The binder lies across one face of ThiS, a small sulfur carrier protein from a Nitrososphaeria archaeon. The middle of that face is greasy, made of side chains from neighbouring strands, and it runs on into a tail rich in proline. Around it lie loops with exposed backbone, and a few charged residues, both positive and negative. ThiS proteins carry sulfur for the synthesis of thiamine.

Target, ThiS: MTKVRTKYLAAMREFTEKPGEEIELPENATITTYIEEILKRYPEAKKYLLSNDGKLRDGINVAVNGDVVPRSRYEQTLLRDGDEVVIIPPIAGG

Starting binder, 64 residues: SPEEKEELLEEIEFLREFLEYMAKLMNRFRAKGETEGDEFITLESNYRGWLGEFFRKLEEYENQ

In silico complex, binder last:
């Protein structure tokens, strides 16, 4: 199991009702694995993270330990114990 | 009400912290000279959007 720390910023904080938490992920978890876990825990996140076709929205940034990771690398970017992961969604309604 | 004003102030403080965080990420791109890629452009667009929301909430707070 891999433990990562997450921060919930802006709209993410509203539906999680917390500033952050530790999330346990399976071994060899990637950024994609992390996003899937967030959607599982908080189904309301779909409107901020997914487009109408169920794919990840354009306009999202994900930072790991303060480095923004390109979307093309989400499936290959492994997460390690103690990593900090932050989703930056676009503003809703904009 | 005092409770609604306090909640609004907390929301404003969260947005300020979020904007500061995004500004730090943008500065890392600038330090590396990497400001032409999609990730920076997306981040800058997100920063501008949330900055607008921050000012809208400040206006709401000041009108109470």
């Amino acid at each position: 199991m891999t433990k990562v720390r997450t921060k919930y910023l802006a709209a993410m904080r509203e539906f999680t009702e917390k500033p952050g938490e530790e999330i346990e992920l399976p071994e060899n978890a990637t950024i994609t694995t992390y996003i899937e876990e967030i959607l599982k825990r908080y189904p309301e996140a779909k409107k901020y993270l997914l487009s109408n076709d169920g794919k990840l929205r354009d306009g999202i940034n994900v930072a790991v330990n303060g480095d923004v990771v390109p979307r093309s690398r989400y499936e290959q970017t492994l997460l390690r114990d103690g990593d900090e992961v932050v989703i930056i969604p676009p503003i809703a309604g904009g | 009400s005092p409770e609604e004003k306090e909640e609004l102030l907390e929301e404003i403080e969260f947005l300020r912290e979020f904007l500061e965080y995004m500004a730090k990420l943008m500065n890392r791109f600038r330090a590396k000279g990497e400001t032409e890629g999609d990730e920076f452009i997306t981040l800058e667009s997100n920063y501008r959007g949330w900055l607008g929301e921050f000012f809208r909430k400040l206006e709401e707070y000041e009108n109470q």

The binder met this surface with two helices. On helix 1, F14 lay against the target's R13, F18 and Y21 covered L9 and I88, M22 touched I88, and L25 and F29 reached V68. R28 paired with D67 and bonded to the backbone of G66. On helix 2, E39, T42, L43 and N46 gathered around N61 and its neighbours, while W50 and E53 met the tail at I91.

All structures and effects here were computed by a prediction model that scores the interface, and none has been tested by experiment. Each mutant was built on the running best, which changed only when a mutant was predicted to beat it.

## Mutant 1: L43A, E53D

The L43A, E53D mutant probably bound the target much worse, so the running best stayed as it was. Both swaps sat on helix 2. L43 had packed against the target's N61, with its backbone also hydrogen-bonded there, and E53 had rested on I91. The model found no reliable placement for the mutant, so its new contacts are unknown. Both new side chains are shorter, which may have left less to hold these two spots.

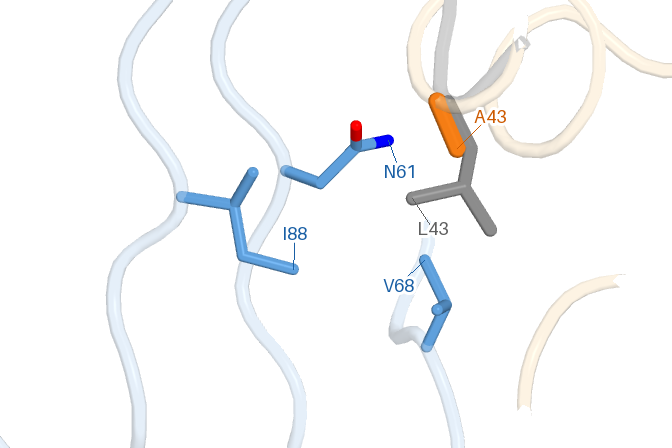
L43A beside target residues N61, V68 and I88, laid onto the earlier pose, with the old side chain gray, the new one orange and the target blue. Here and below, any dashes link polar atoms that lie close in one sampled model; the text goes by what most predictions agree on, which may be fewer bonds.

## Mutant 2: M22W, T42L, E53K

Binding of the target after M22W, T42L and E53K was predicted to deteriorate sharply, and the running best was kept. M22, on helix 1, had packed on I88. On helix 2, T42 had sat against G59 and N61, and E53 against I91. Again no trustworthy pose came out. Tryptophan is far bulkier than methionine, so crowding near I88 is one possible reason, but the three swaps cannot be separated.

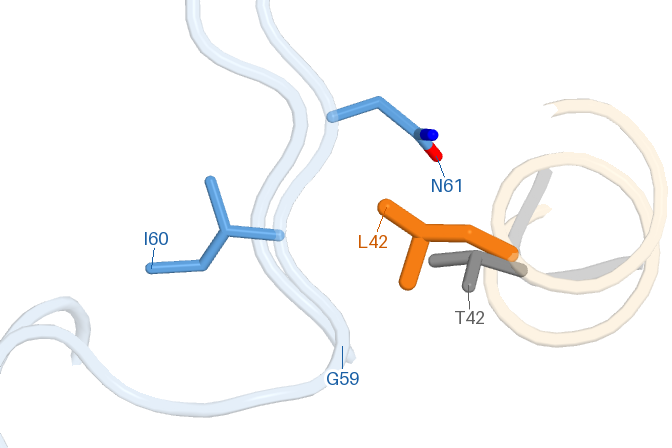
T42L beside target residues G59, I60 and N61, laid onto the earlier pose.

## Mutant 3: E39R, E53D, R56A

E39R, E53D and R56A together were likely a large setback, and none was carried forward. E39 had packed on V68 and P70, with its backbone bonded to N61. E53 had touched I91, and R56, further along helix 2, had only grazed it. The mutant's own contacts could not be read with confidence. E39R reverses a charge close to the target's R71, so repulsion between two arginines may have contributed.

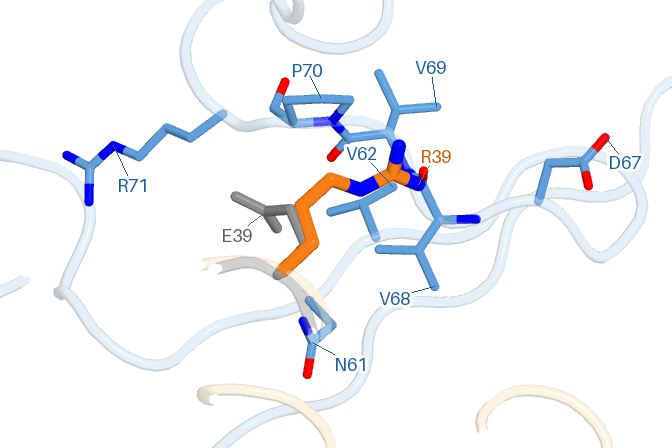
E39R beside target residues N61, V68, P70 and R71, laid onto the earlier pose.

## Mutant 4: R28Q, W50M

Set against the running best, the R28Q, W50M mutant was predicted to fall far short, and it was dropped. Q28 kept the bond to the backbone of G66 but lost the salt bridge with D67, since glutamine carries no charge. M50 still touched I91 but gave up A10, P90 and the side-chain bond to the backbone of P89. E39 and N46 gained bonds to the backbones of R71 and I91, while E53 came away from I91. The lost contacts at 28 and 50 probably outweighed those gains.

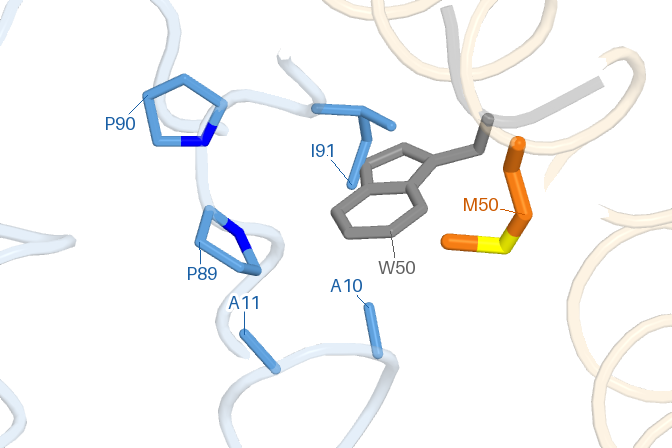
W50M beside target residues A10, A11, P89, P90 and I91.

## Mutant 5: F14M, F18Y, Y21F

One would expect the F14M, F18Y, Y21F mutant to bind the target much more weakly than the running best, which was retained. All three positions lie along helix 1. F14 had packed on R13, F18 on L9, A10 and I88, and Y21 on L9, V86 and I88. No dependable pose was returned. The swaps look mild, and the known contacts don't explain so large a drop.

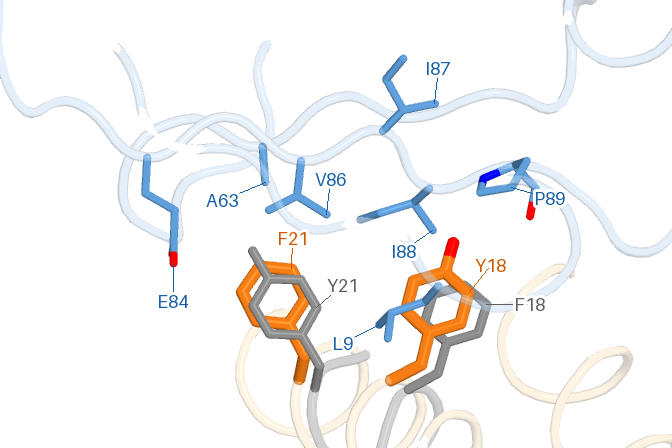
F18Y and Y21F beside target residues L9, V86, I88 and P89.

## Mutant 6: E17W, E39H, L43H

The E17W, E39H, L43H mutant probably bound the target much worse, and the running best stood. E17, on helix 1, had no lasting contact with the target. E39 had packed on V68 and P70, and L43 on N61, each with a backbone bond to N61 as well. The mutant's placement was too uncertain to read. Histidine at 39 lacks glutamate's firm negative charge, which may suit the neighbourhood of R71 less well.

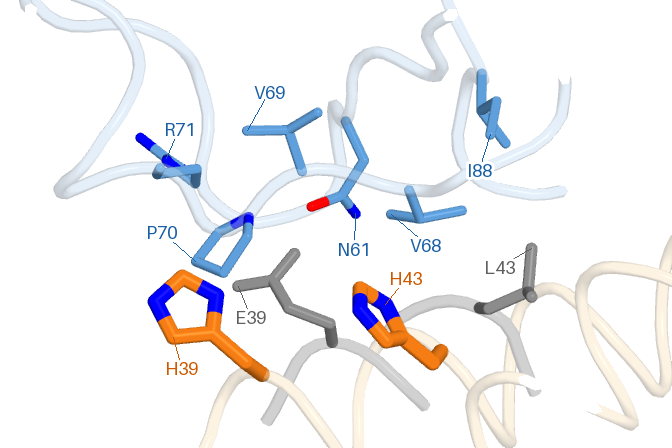
E39H and L43H beside target residues N61, V68, P70 and R71.

## Mutant 7: F18L, Y21T, L25M

After F18L, Y21T and L25M, binding of the target was predicted to be much poorer, so the running best did not change. This stretch of helix 1 had covered the greasy strands: F18 and Y21 over L9 and I88, and L25 over G66 and V68. The new arrangement could not be settled. Threonine is small and has no ring, so Y21T may have uncovered part of the surface around V86, though the other swaps could matter as much.

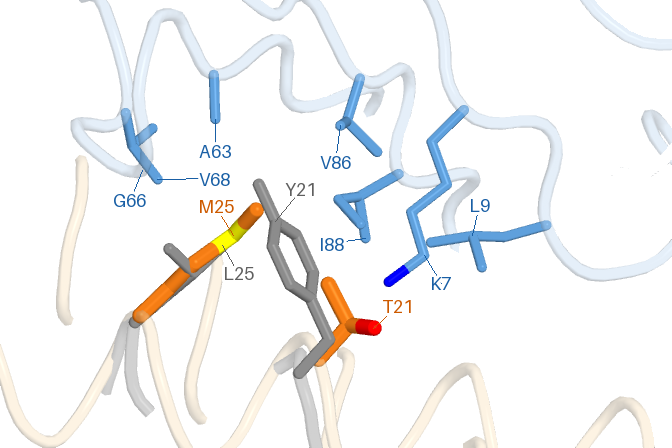
L25M and Y21T beside target residues L9, G66, V68, V86 and I88.

## Mutant 8: E17M, W50F, E53F

E17M, W50F and E53F were likely a heavy setback as a set, and they were not kept. E17 had no firm contact to lose. W50 had packed on A10, P90 and I91 while its side chain bonded to the backbone of P89, and E53 had lain on I91. The model gave no pose worth reading. Phenylalanine keeps an aromatic ring at 50 but cannot form tryptophan's hydrogen bond, which is a plausible part of the loss.

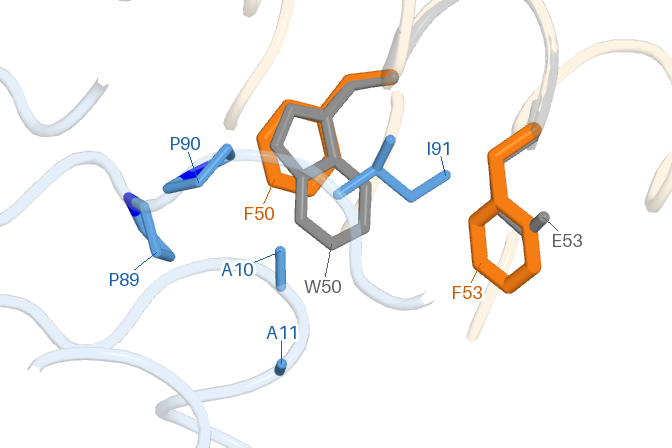
W50F and E53F beside target residues A10, P89, P90 and I91, laid onto the earlier pose.

## Mutant 9: F18Q, F29Y

Measured against the running best, the F18Q, F29Y mutant was predicted to come out about level, so it did not replace it. Q18 still lay on L9 and bonded to the backbone of A10, but let go of I88. Y29 kept its packing on V68 and added a bond to that residue's backbone. Elsewhere F14 reached L9 and A10, and Y21 reached K7, while L25 lost V68, L43 lost its packing on N61, and E39 lost its backbone bond there. The new polar contacts may simply have offset these losses.

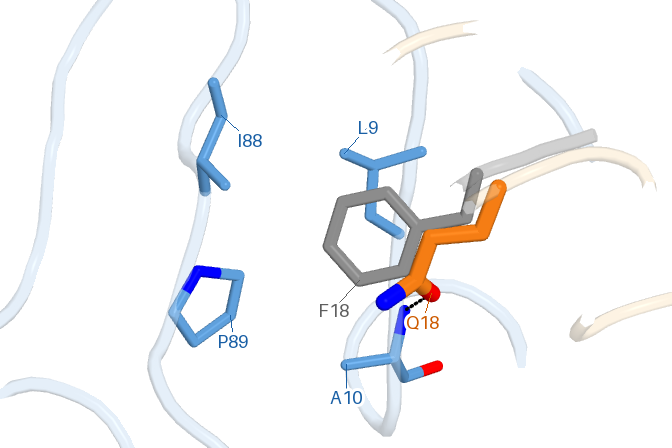
F18Q beside target residues L9, A10, I88 and P89.

## Mutant 10: F14E, T42I

One would expect the F14E, T42I mutant to bind the target more tightly than the running best, and it took that place. E14 still packed on R13 and now formed a salt bridge with it, as did E17, one turn along helix 1. I42, on helix 2, stayed against G59. Opposite charges attract, so the pairing with R13 is a likely source of the gain, though the share owed to T42I is unknown.

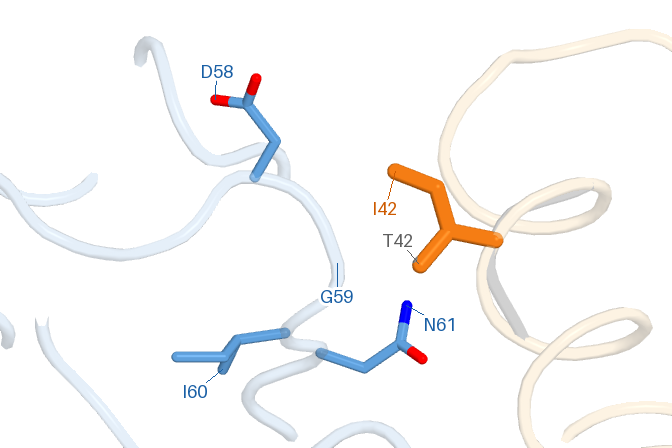
T42I beside target residues D58, G59, I60 and N61.

## Mutant 11: L15K, G49V

The L15K, G49V mutant probably bound the target much worse, and the running best, with E14 and I42, remained. L15 had only brushed A10, and K15 made no lasting contact. V49, on helix 2, gained packing on I91, where G49 had merely grazed it. F18 also picked up P89, and L25 picked up I88. Against that, E14 lost its salt bridge with R13, and both E39's backbone bond and N46's side-chain bond to N61 disappeared. Those polar losses may explain the drop.

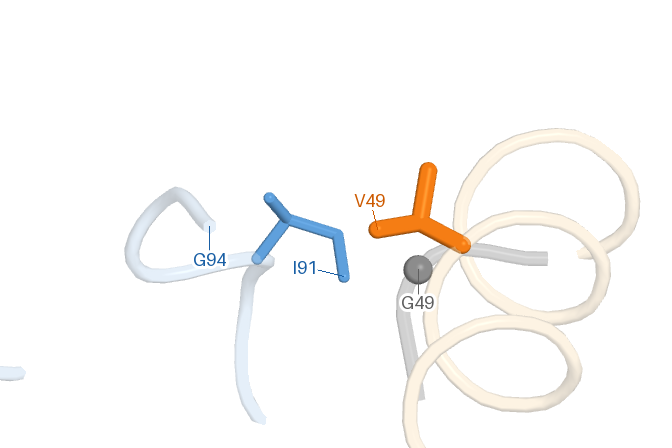
G49V beside target residues I91 and G94.

## Mutant 12: F18D, Y21F

Binding of the target after F18D and Y21F was predicted to improve, and the mutant became the running best. D18 gave up A10 packing and I88 but stayed on L9, bonded to the backbone of A10 and formed a salt bridge with R13. F21 kept L9 and V86 and lost I88. E17 let go of R13. A negative charge at 18 suits the positive R13, which may account for the gain, but the effect of Y21F was not isolated.

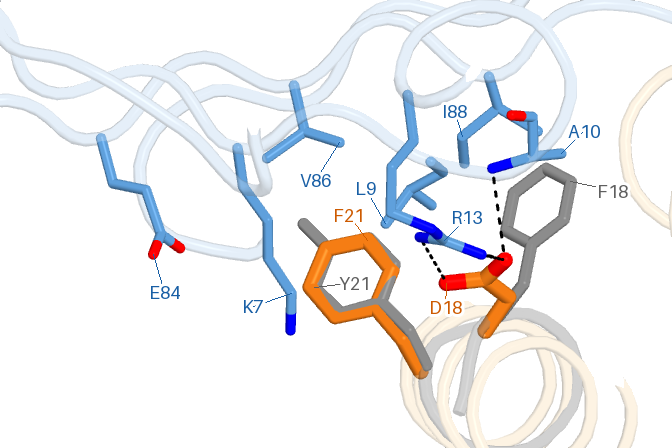
Y21F and F18D beside target residues L9, A10, R13, V86 and I88.

## Mutant 13: E14D, N46D, E53A

E14D, N46D and E53A were likely a large setback, and the running best was left alone. D14 kept both its packing and its salt bridge with R13. N46 had bonded through its side chain to N61 and the backbone of G59, and D46 only skimmed the surface there. A53 was little more than near I91. I42 and L43 also came off N61, while F21 gained K7, L25 gained I88 and W50 gained L9. The lost bonds at 46 are a likely cause, since asparagine and aspartate differ in charge despite their similar size.

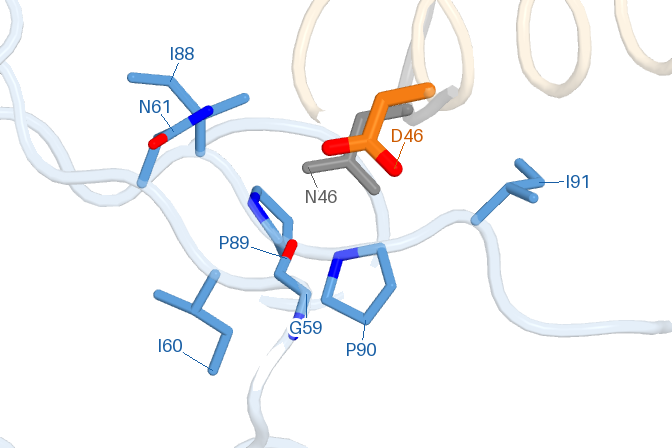
N46D beside target residues G59, N61, I88, P90 and I91.

## Mutant 14: F29V, E53G

Compared with the running best, the F29V, E53G mutant was predicted to do much worse, and it was set aside. V29 no longer reached V68, and G53, with no side chain to offer, no longer reached I91. N46 lost its bond to N61 and its packing on I88, and W50 moved off A11. L25 gained I88, W50 gained L9, and K32 formed a salt bridge with D67. Valine is much smaller than phenylalanine, which probably explains the gap at V68.

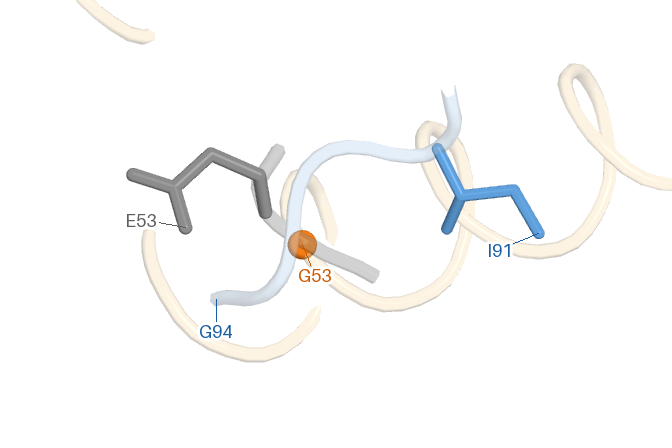
E53G beside target residues I91 and G94.

## Mutant 15: F21W, L43F

One would expect the F21W, L43F mutant to bind the target more weakly than the running best, which therefore stayed. W21 spread over K7, L9, V86 and I88, and F43 kept L43's contacts with N61 while adding I88. K32 paired with D67, and W50 gained L9 and P89. In exchange, M22 lost I88, L25 lost V68 and I42 lost N61. The larger rings may have pushed these neighbours aside, but the contacts alone don't settle it.

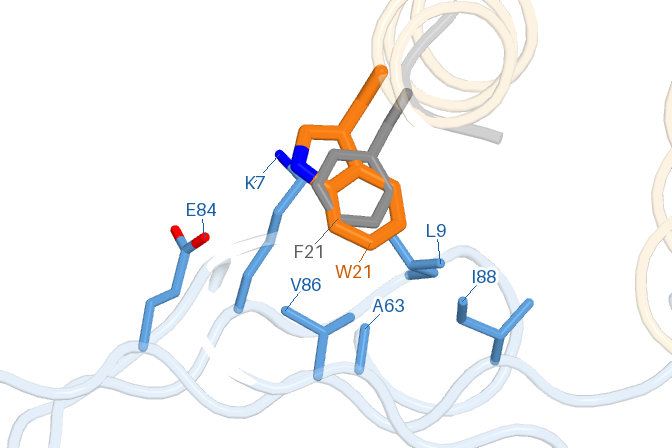
F21W beside target residues K7, L9, V86 and I88.

## Mutant 16: D38R, W50Y, N63A

The D38R, W50Y, N63A mutant probably bound the target better, and it became the running best. D38, near the start of helix 2, had touched nothing, whereas R38 formed a salt bridge with D58, despite sitting close to the like-charged R71. Y50 kept A10, I91 and the side-chain bond to the backbone of P89, trading A11 and P90 for L9. Position 63 made no lasting contact before or after. F21 moved from L9 to I88, and N46 left I88. The new charge pair is a likely contributor, though the three swaps came together.

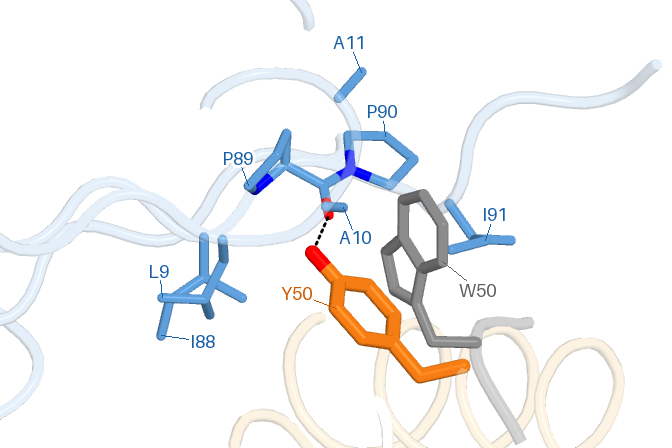
W50Y beside target residues L9, A10, P89, P90 and I91.

## Mutant 17: R28V, Y50K

After R28V and Y50K, binding of the target was predicted to drop steeply, and neither swap was kept. R28 had held D67 through a salt bridge and G66 through its backbone, and Y50 had packed on L9, A10 and I91 while bonding to the backbone of P89. No firm pose emerged. Valine has no charge to offer D67, so losing that pairing is a probable part of the damage.

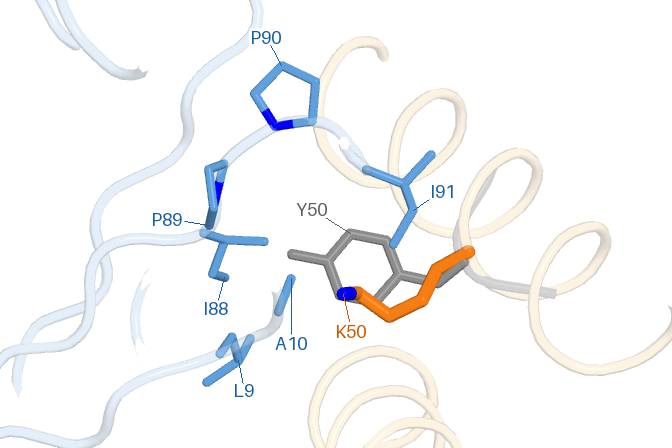
Y50K beside target residues L9, A10, P89 and I91, laid onto the earlier pose.

## Mutant 18: D18R, L25D, N46L

D18R, L25D and N46L were likely a severe setback, and the running best was unchanged. The binder was placed differently on the target, and none of the three new side chains held a lasting contact. Gone were D18's contacts with L9, A10 and R13, L25's packing on A63, G66 and V68, and N46's bonds to G59 and N61. D18R sets positive charge against R13, which may have helped to dislodge the binder.

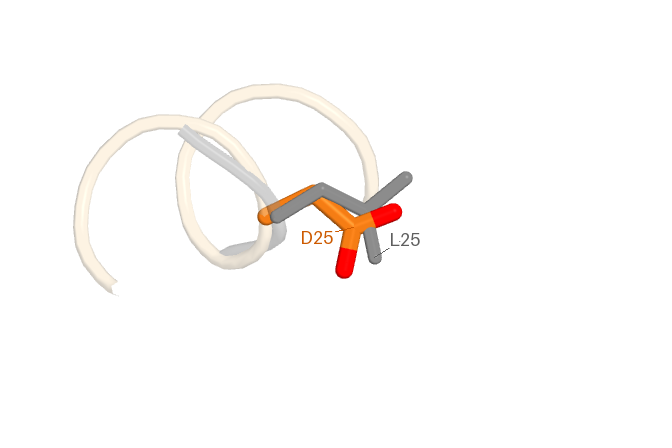
L25D with the old binder laid onto the new pose, where no target residue is close enough to be drawn.

## The best design and what the target wants

The best design overall was mutant 16, predicted to bind far better than the starting binder. It carries F14E, F18D, Y21F, D38R, T42I, W50Y and N63A.

Final binder: SPEEKEELLEEIEELREDLEFMAKLMNRFRAKGETEGREFIILESNYRGYLGEFFRKLEEYEAQ

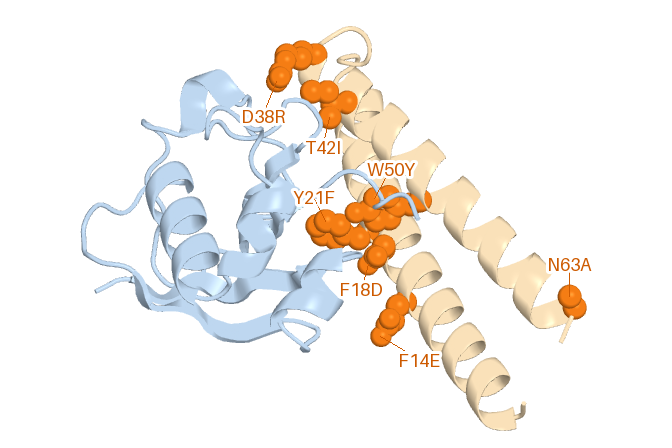
The whole final complex, with the target pale blue, the binder pale orange and the side chains that differ from the start shown as orange spheres.

No swap was ever tried alone, so these lessons describe what the predictions favor, not proven effects of single residues.

On helix 1, the predictions favor acids at 14 and 18, where they can pair with the target's R13, and they speak against arginine at 18. Position 21 wants an aromatic ring over the greasy strands: phenylalanine served in the best design, tryptophan came with a loss, and threonine with a larger one. L25 is best left greasy, and phenylalanine or tyrosine at 29 covers V68 where valine did not. R28 should stay, since both mutants without its charge fared much worse.

On helix 2, arginine at 38 can reach D58, while E39 is best kept near R71. Isoleucine at 42 and leucine at 43 sit well around G59 and N61, and N46 is worth keeping for its side-chain bonds. Position 50 wants a ring that can also hydrogen-bond to the backbone of P89, as tryptophan and tyrosine do. Every replacement of E53 came in a mutant predicted to be much worse, always alongside other swaps, so leaving it alone is the cautious choice.

The main things to avoid are positive charge facing R13, a lost partner for D67, and small or charged side chains where the binder covers V68 and the greasy strands.